Interviewer: How does a binder hold on to a patch of loops and helix where positively charged arginines sit among nonpolar side chains and exposed backbone? That is the problem at this site on a response regulator from Amycolatopsis.

The target sequence is: MNVLLFGRNPATVSRVTAALSAAGFAADGVASEEAALSRLGVVDALVLGAGVVGPLRERLTAAAARHGVRWVQGPHILPERDALEYVRTEILPRLKSAQR

The starting minibinder, 85 residues long, is: MSKVMKELIQFFFELIELREKFKKEGYPKSDLDFVGNLTDDVYDEIKDSIKEGVPVDRKEFETFKKNILEAIKKVQEAHEKRVNN

Co-folded model of the target and the binder:
């Protein structure tokens, strides 16, 4: 399953992307809208960071819909939280629900 | 300026003050950076709304603010556990 992660903070994106990969996904993470838009055509799902709201969220979710890409939004990941635990607990269940 | 936009701007400044309070109370750099990132998210929403001329949605703002405050509460609870041990 090819997953694209988009978030506003590059360090957080890198951290969660690495965890998605460790969980068995073909994961890529980006921190710019332009990079996210350019990759929507080749992914199965879009994961949005918690800070992605307003007009930015509307543009990205509309683009995902146009490509037939399901999207979910994760909650904030706390600084000391294990990223793999976060992915398994917060992201994987959301992805499974969205695909069904 | 809409009422929701005024409230969003007020929230931005409250987060700035909170980060300074956390620094004075000895929160670690990772916590200060986390609150800084939340503050930047609020700033970016203000900026995007103004640049695009799109009014801030009341329900979306309330959800956004609630999620930020819940995250901050968890940071505070973790810090209190550290300083009480």
């Amino acid at each position: 399953m090819n997953v694209l992660l988009f978030g506003r903070n590059p360090a957080t994106v890198s951290r969660v992307t690495a965890a998605l990969s460790a969980a068995g996904f073909a994961a890529d993470g980006v921190a710019s809208e332009e990079a996210a838009l350019s990759r929507l055509g080749v992914v199965d799902a879009l994961v949005l960071g918690a800070g992605v709201v307003g007009p930015l969220r509307e543009r990205l979710t509309a683009a995902a819909a146009r490509h037939g890409v399901r999207w979910v939004q994760g909650p904030h990941i706390l600084p000391e939280r294990d990223a793999l635990e976060y992915v398994r607990t917060e992201i994987l269940p959301r992805l499974k629900s969205a695909q069904r | 300026m809409s009422k929701v936009m005024k409230e969003l701007i007020q929230f931005f400044f409250e987060l700035i003050e909170l980060r300074e309070k956390f620094k004075k109370e000895g929160y670690p750099k990772s916590d200060l950076d986390f609150v800084g990132n939340l503050t930047d998210d609020v700033y970016d929403e203000i900026k995007d709304s103004i640049k695009e001329g799109v009014p801030v949605d009341r329900k979306e703002f309330e959800t956004f603010k609630k999620n930020i405050l819940e995250a901050i509460k968890k940071v505070q609870e973790a810090h209190e556990k550290r300083v009480n041990n």

Designer: It meets the site mainly with its second and third helices. All the structures and shifts in binding here are computed by a model that assesses predicted interfaces, not measured. Each design is made from, and compared with, the best so far, which I call the working design.

Interviewer: Is binding diminished in the design with E52R and I68N?

Designer: Yes, it is predicted to weaken. E52, on helix 2, rests against target P55 and forms a salt bridge with target R59. Arginine puts like charges together instead, and binder D48 switches from target R8 to R59. On helix 3, N68 gains a hydrogen bond to target H76, which isoleucine only grazes. Repulsion is a plausible cost, but the two changes aren't separated.

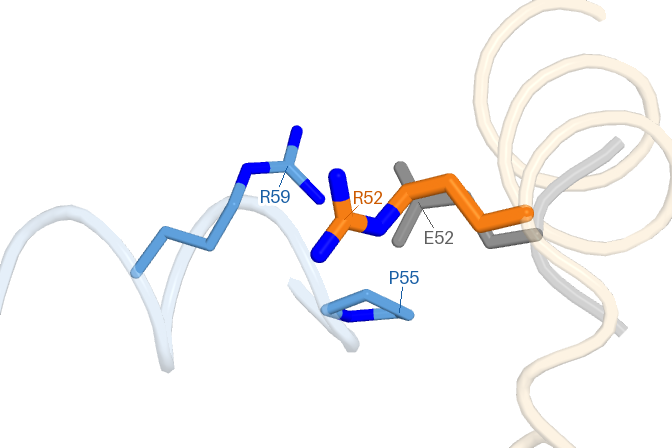
E52R is shown beside target P55 and R59, with the old side chain gray, the new one orange and target residues blue. Dashes in these pictures mark polar contacts in a single prediction; only those that persist from model to model count as bonds in the text.

Interviewer: Is binding preserved, improved or reduced following N37M, D41S and F64Q?

Designer: Greatly reduced, in the prediction. Originally, binder N37 hydrogen-bonds to target N9, D41 brushes target R8 and G51, and F64 lies against target V53. The variant has no reliable placement. Losing a polar partner for N9 or nonpolar cover for V53 could each matter.

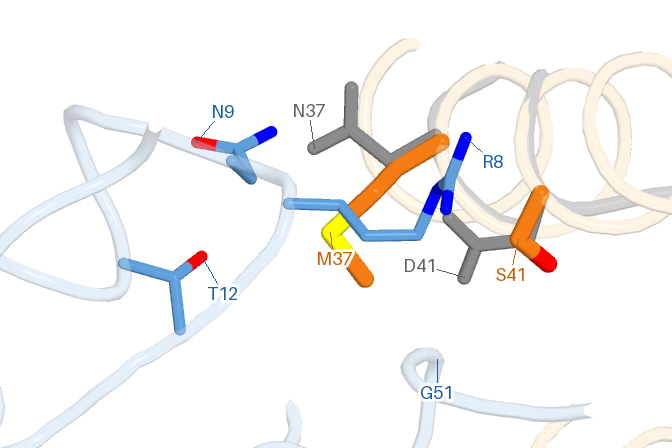
N37M and D41S are shown with target R8, N9, T12 and G51.

Interviewer: If F34Y were made, would binding suffer?

Designer: Yes, predicted binding would suffer badly. F34, on helix 2, nestles against target H76, L78 and P79. Tyrosine adds only a hydroxyl, yet the model can no longer place the binder with confidence. I infer that this spot poorly accommodates the extra length or polarity.

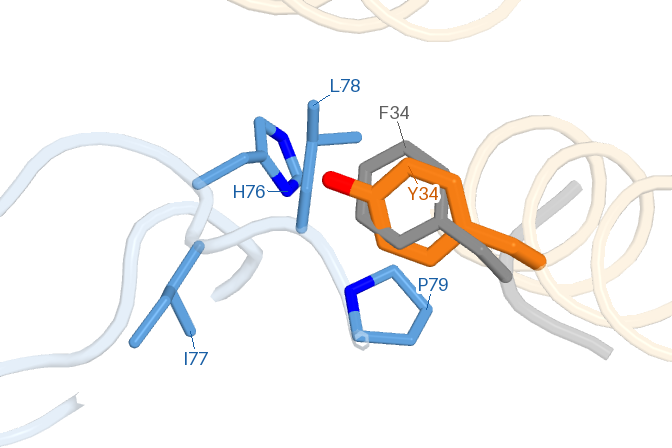
F34Y is shown with target H76, I77, L78 and P79.

Interviewer: Does N67F diminish binding?

Designer: Yes, sharply, according to the model. N67, on helix 3, only skims target H76, and with phenylalanine no dependable complex emerges. A bulky ring may crowd the area, though so light a contact doesn't explain the size of the loss.

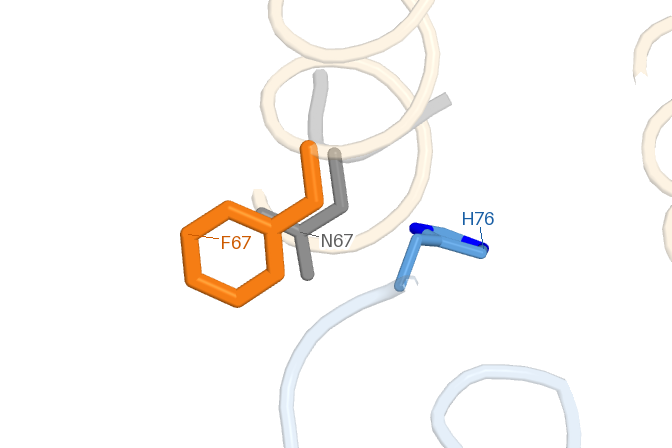
N67F is shown beside target H76.

Interviewer: With D31P, F34A and F64L together, is binding preserved, improved or reduced?

Designer: Much reduced, as computed, and the binder's position becomes uncertain. Alanine removes the ring that meets target H76, L78 and P79. Proline, replacing an aspartate at the fringe of target P79, may disturb helix 2, while leucine reshapes the side chain facing target V53. No single change can take the blame.

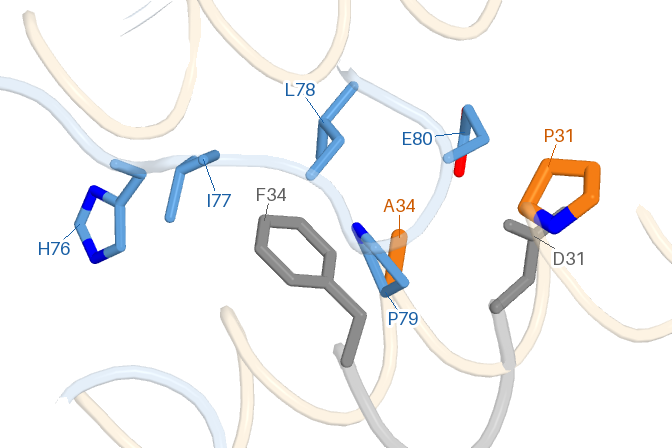
F34A and D31P are shown with target H76, I77, L78, P79 and E80.

Interviewer: Would binding suffer with S30V, F34H and D44E?

Designer: Yes, a large loss is expected. In the working design, S30 lightly touches target P79 and E80, and D44 pairs with target R8. The new contacts can't be trusted. Since every replacement of binder F34 accompanies a large loss, I suspect the smaller, more polar histidine, although it isn't isolated here.

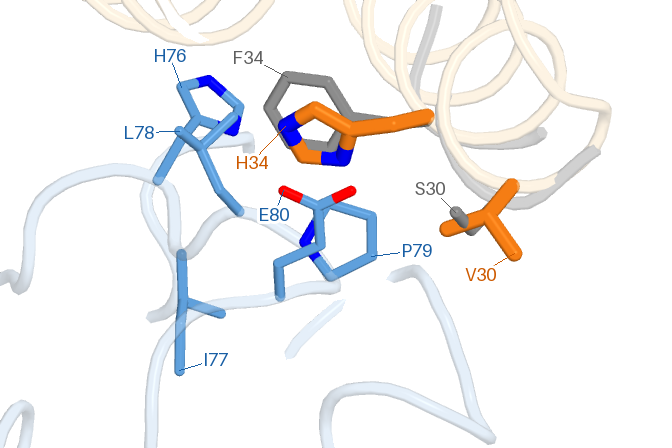
F34H and S30V are shown with target H76, I77, L78, P79 and E80.

Interviewer: Is binding diminished in the K74I design?

Designer: Yes, modelled binding is diminished. Both side chains reach from helix 3 to target L78, so the contacts don't explain it. Lysine's long, flexible hydrocarbon stem may simply fit there better than a short, branched one.

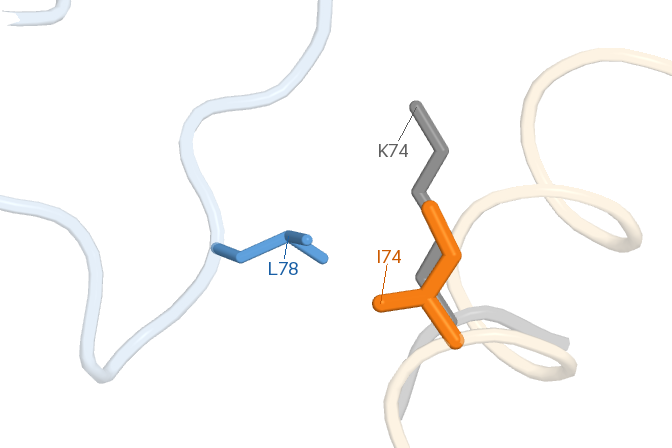
K74I is shown beside target L78.

Interviewer: Does D44K preserve, improve or reduce binding?

Designer: It reduces predicted binding. The lysine on helix 2 still touches target R8, but the salt bridge is gone, and binder E45 loses contact with target V53. That suggests the negative charge facing R8 is useful. The starting sequence remains the working design.

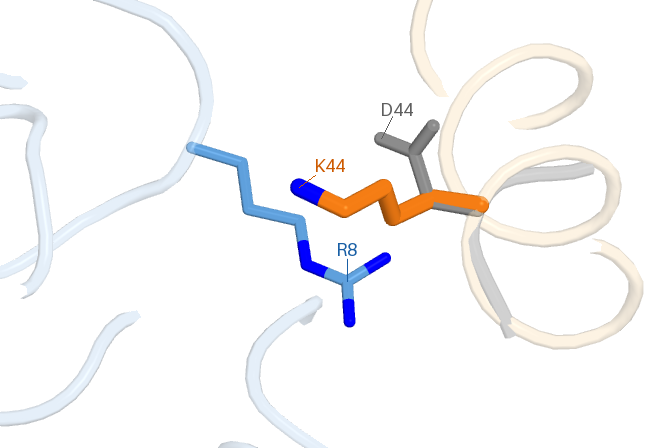
D44K is shown beside target R8.

Interviewer: If S49H were made, would binding suffer?

Designer: No, it is actually predicted to improve. S49, on helix 2, has no consistent contact with the target, whereas histidine reaches target P55. Flat rings often sit well against proline, which probably accounts for the gain. S49H joins the working design.

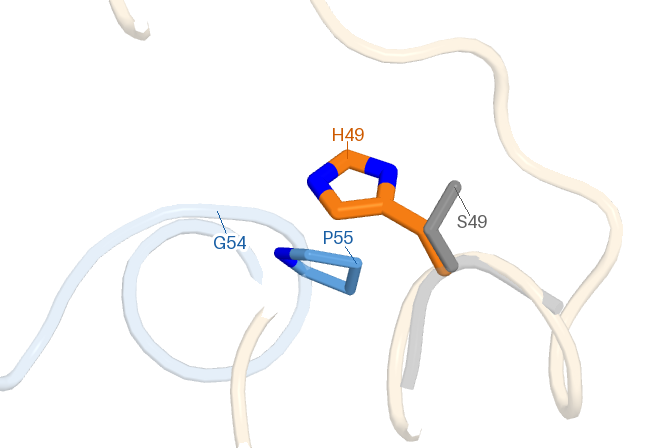
S49H is shown with target G54 and P55.

Interviewer: Is binding diminished with P28L and F64V?

Designer: No, the model has it enhanced, and both changes are kept. Binder position 28, in a loop, makes no lasting target contact either way. V64 still meets target V53, with less bulk. Meanwhile, binder D41 settles against target R8 and G51, forming a salt bridge with R8 as binder D48 loses its own. The smaller valine may let the helices seat differently, but P28L could contribute too.

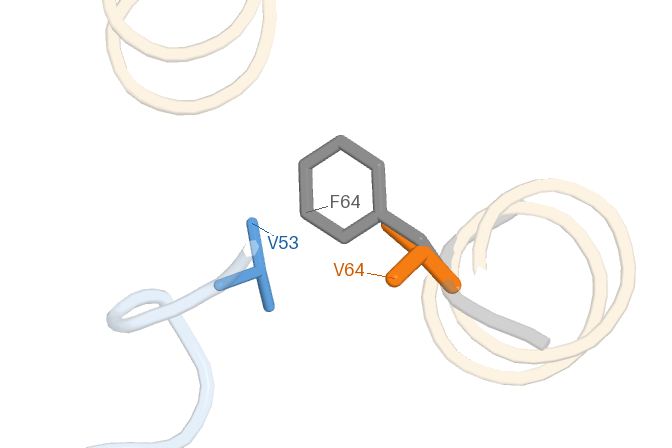
F64V is shown beside target V53.

Interviewer: Following E20K, E52T and V54L, is binding preserved, improved or reduced?

Designer: Improved, by prediction, so all three carry forward. In the binder's loop, L54 rests against target P55, which valine by now only grazes. T52 gives up the salt bridge to target R59 and most of the contact with P55, but binder D48 takes over R59 and hydrogen-bonds to the backbone of target L56. Position 20, on helix 1, has no stable target contact. Better cover of P55 and D48's new role may outweigh the loss, though the credit can't be divided.

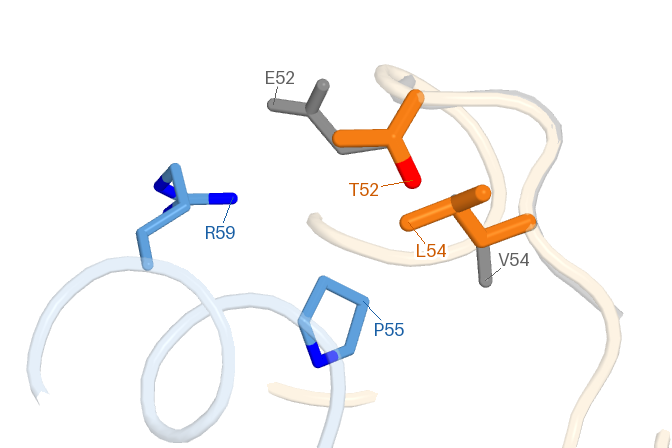
E52T and V54L are shown with target P55 and R59.

Interviewer: Would D41S with D44E make binding suffer?

Designer: No, it is expected to hold steady. Binder position 41 trades its packing against target R8 and G51 for a hydrogen bond to the G51 backbone. E44 touches R8 without the salt bridge that aspartate makes. Gain and loss may cancel, and neither change is kept.

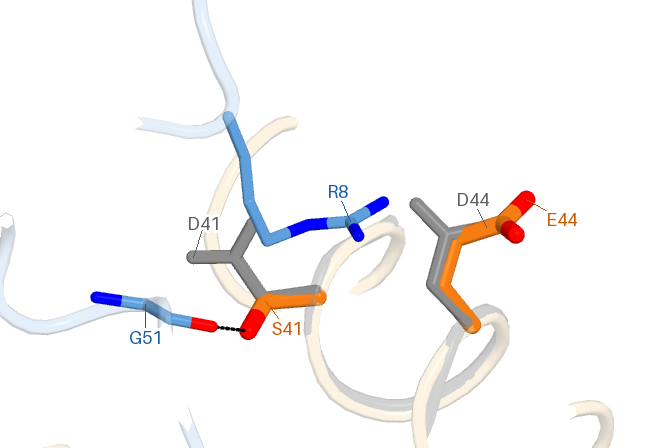
D41S and D44E are shown with target R8 and G51.

Interviewer: Is binding diminished in the S30N design?

Designer: No, computed binding is about the same. Serine and asparagine both lie against target P79 from helix 2, so the amide seems to add nothing. The working design keeps serine.

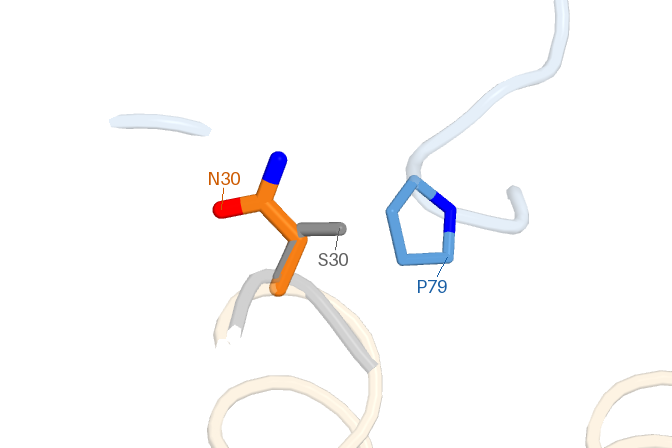
S30N is shown beside target P79.

Interviewer: Is it preserved, improved or reduced after E45S?

Designer: Preserved, in the model. E45, on helix 2, leans on target V53, while the shorter serine scarcely reaches V53 and G54. That contact appears dispensable, perhaps because binder V64 also covers V53. The change isn't adopted.

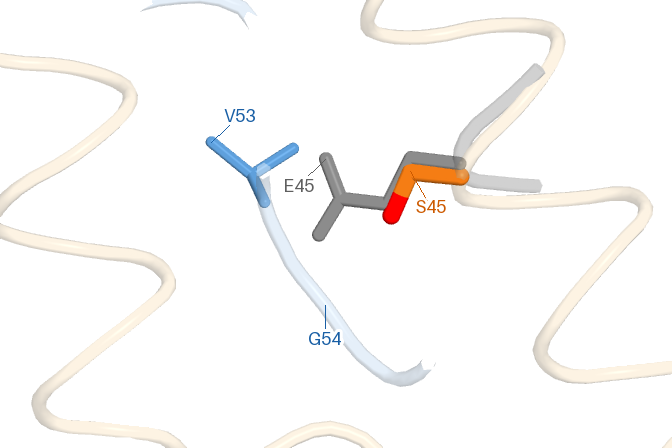
E45S is shown with target V53 and G54.

Interviewer: If I68E were made, would binding suffer?

Designer: No, predicted binding would stay level. Either side chain on helix 3 makes only glancing contact with target H76, which may be why a new charge matters so little. Isoleucine stays.

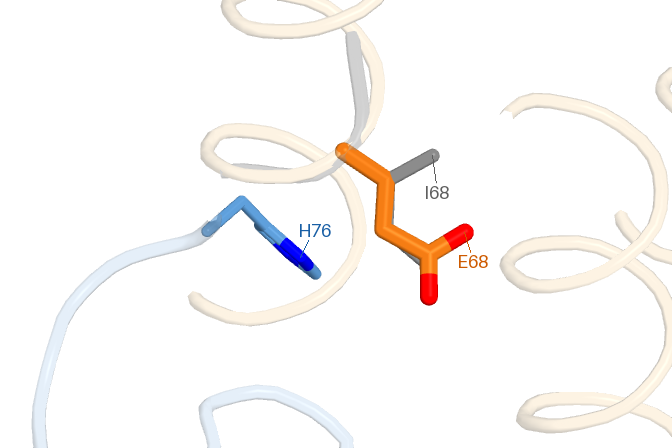
I68E is shown beside target H76.

Interviewer: Does D48F diminish binding?

Designer: Yes, the predicted drop is large. D48, on helix 2, now touches target P55, hydrogen-bonds to the L56 backbone and pairs with R59. Phenylalanine can make neither polar interaction and is much bulkier. That is the likely reason, though the variant has no convincing bound arrangement to inspect.

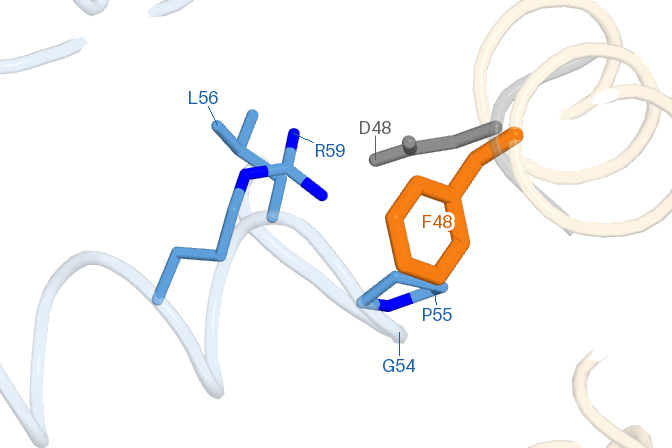
D48F is shown with target G54, P55, L56 and R59, the variant laid onto the working design's pose.

Interviewer: With I9L and H49F, is binding preserved, improved or reduced?

Designer: Preserved, as modelled. Position 9, on helix 1, has no regular target contact before or after. F49 keeps target P55 and adds G54, while binder E45 gains packing and a backbone hydrogen bond at G54. Either ring seems to serve at 49, and the added contacts bring no clear advantage. The working design is unchanged.

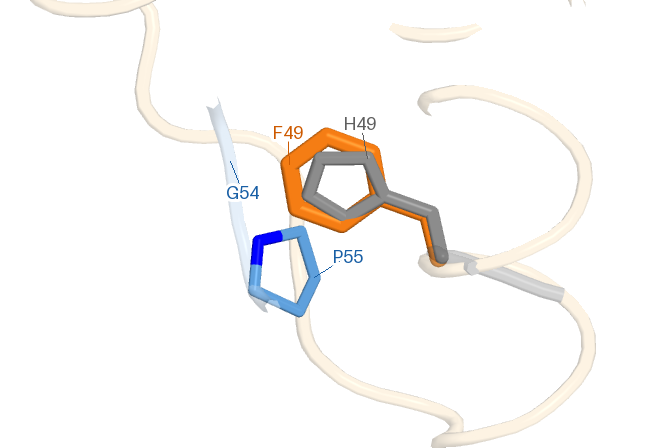
H49F is shown with target G54 and P55.

Interviewer: Would binding suffer with D41F?

Designer: Yes, severely, the model predicts. D41, on helix 2, fits against target R8 and G51, and phenylalanine leaves the binder without a reliable placement. Since serine is tolerated there alongside D44E, lack of room for the ring seems a likelier cause than loss of charge.

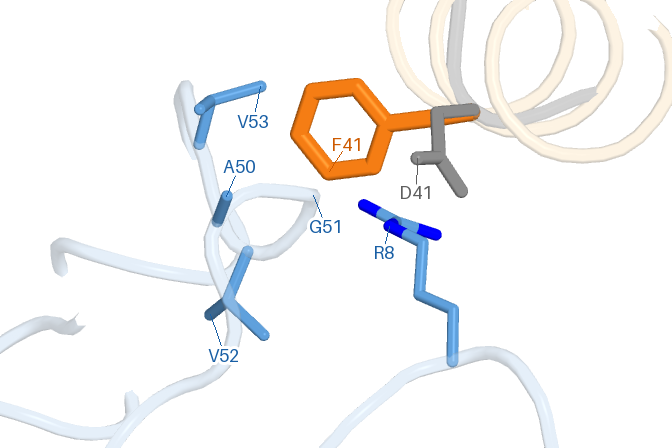
D41F is shown with target R8, A50, G51, V52 and V53, the variant laid onto the working design's pose.

Interviewer: Is binding diminished with L38F and V64I?

Designer: Yes, it is computed to be weaker. Binder F38 still meets target H76, and I64 still meets target V53, but binder S30 loses target P79 and D41 loses target G51. Both replacements are larger, so either or both may prop helix 2 away from the surface.

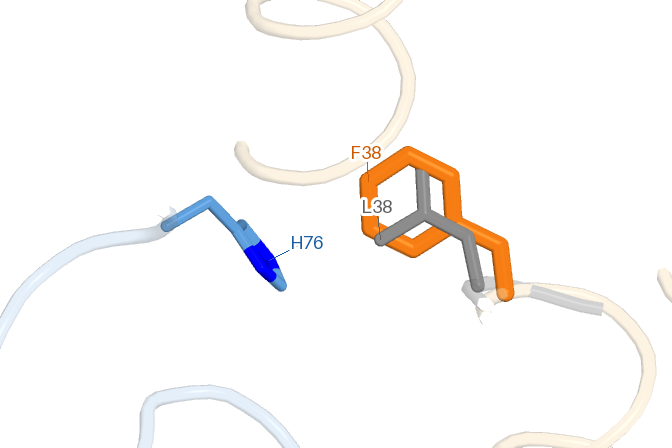
L38F is shown beside target H76.

Interviewer: Which design comes out best overall?

Designer: The one carrying E20K, P28L, S49H, E52T, V54L and F64V. It is predicted to bind far better than the start, with a confidently modelled interface, although binder D31 sits near the like-charged target E80.

Its sequence is: MSKVMKELIQFFFELIELRKKFKKEGYLKSDLDFVGNLTDDVYDEIKDHIKTGLPVDRKEFETVKKNILEAIKKVQEAHEKRVNN

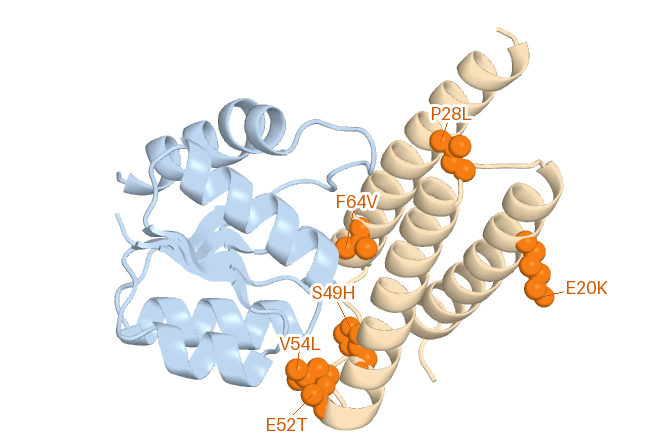
The whole final complex is shown with the target pale blue, the binder pale orange and side chains that differ from the start as orange spheres.

Interviewer: So what does this target want from a binder?

Designer: The predictions favor acidic side chains facing its arginines, with binder D44 at target R8 and binder D48 at target R59 and the L56 backbone. They favor phenylalanine at binder position 34, against target L78 and P79, and a ring at 49, against target P55. Leucine at 54 and a compact valine at 64 appear to suit target P55 and V53, though each arrives with other changes.

The best design also keeps binder L38 and A71 against target H76, K74 against target L78, and hydrogen bonds from N37 to target N9 and from E60 to the target's G54 backbone. Binder positions 30, 45 and 68 show some latitude. The predictions argue against positive charges opposite the arginines, replacing F34, isoleucine at 74, added bulk at 38 and 64 together, and phenylalanine at 41, 48 or 67.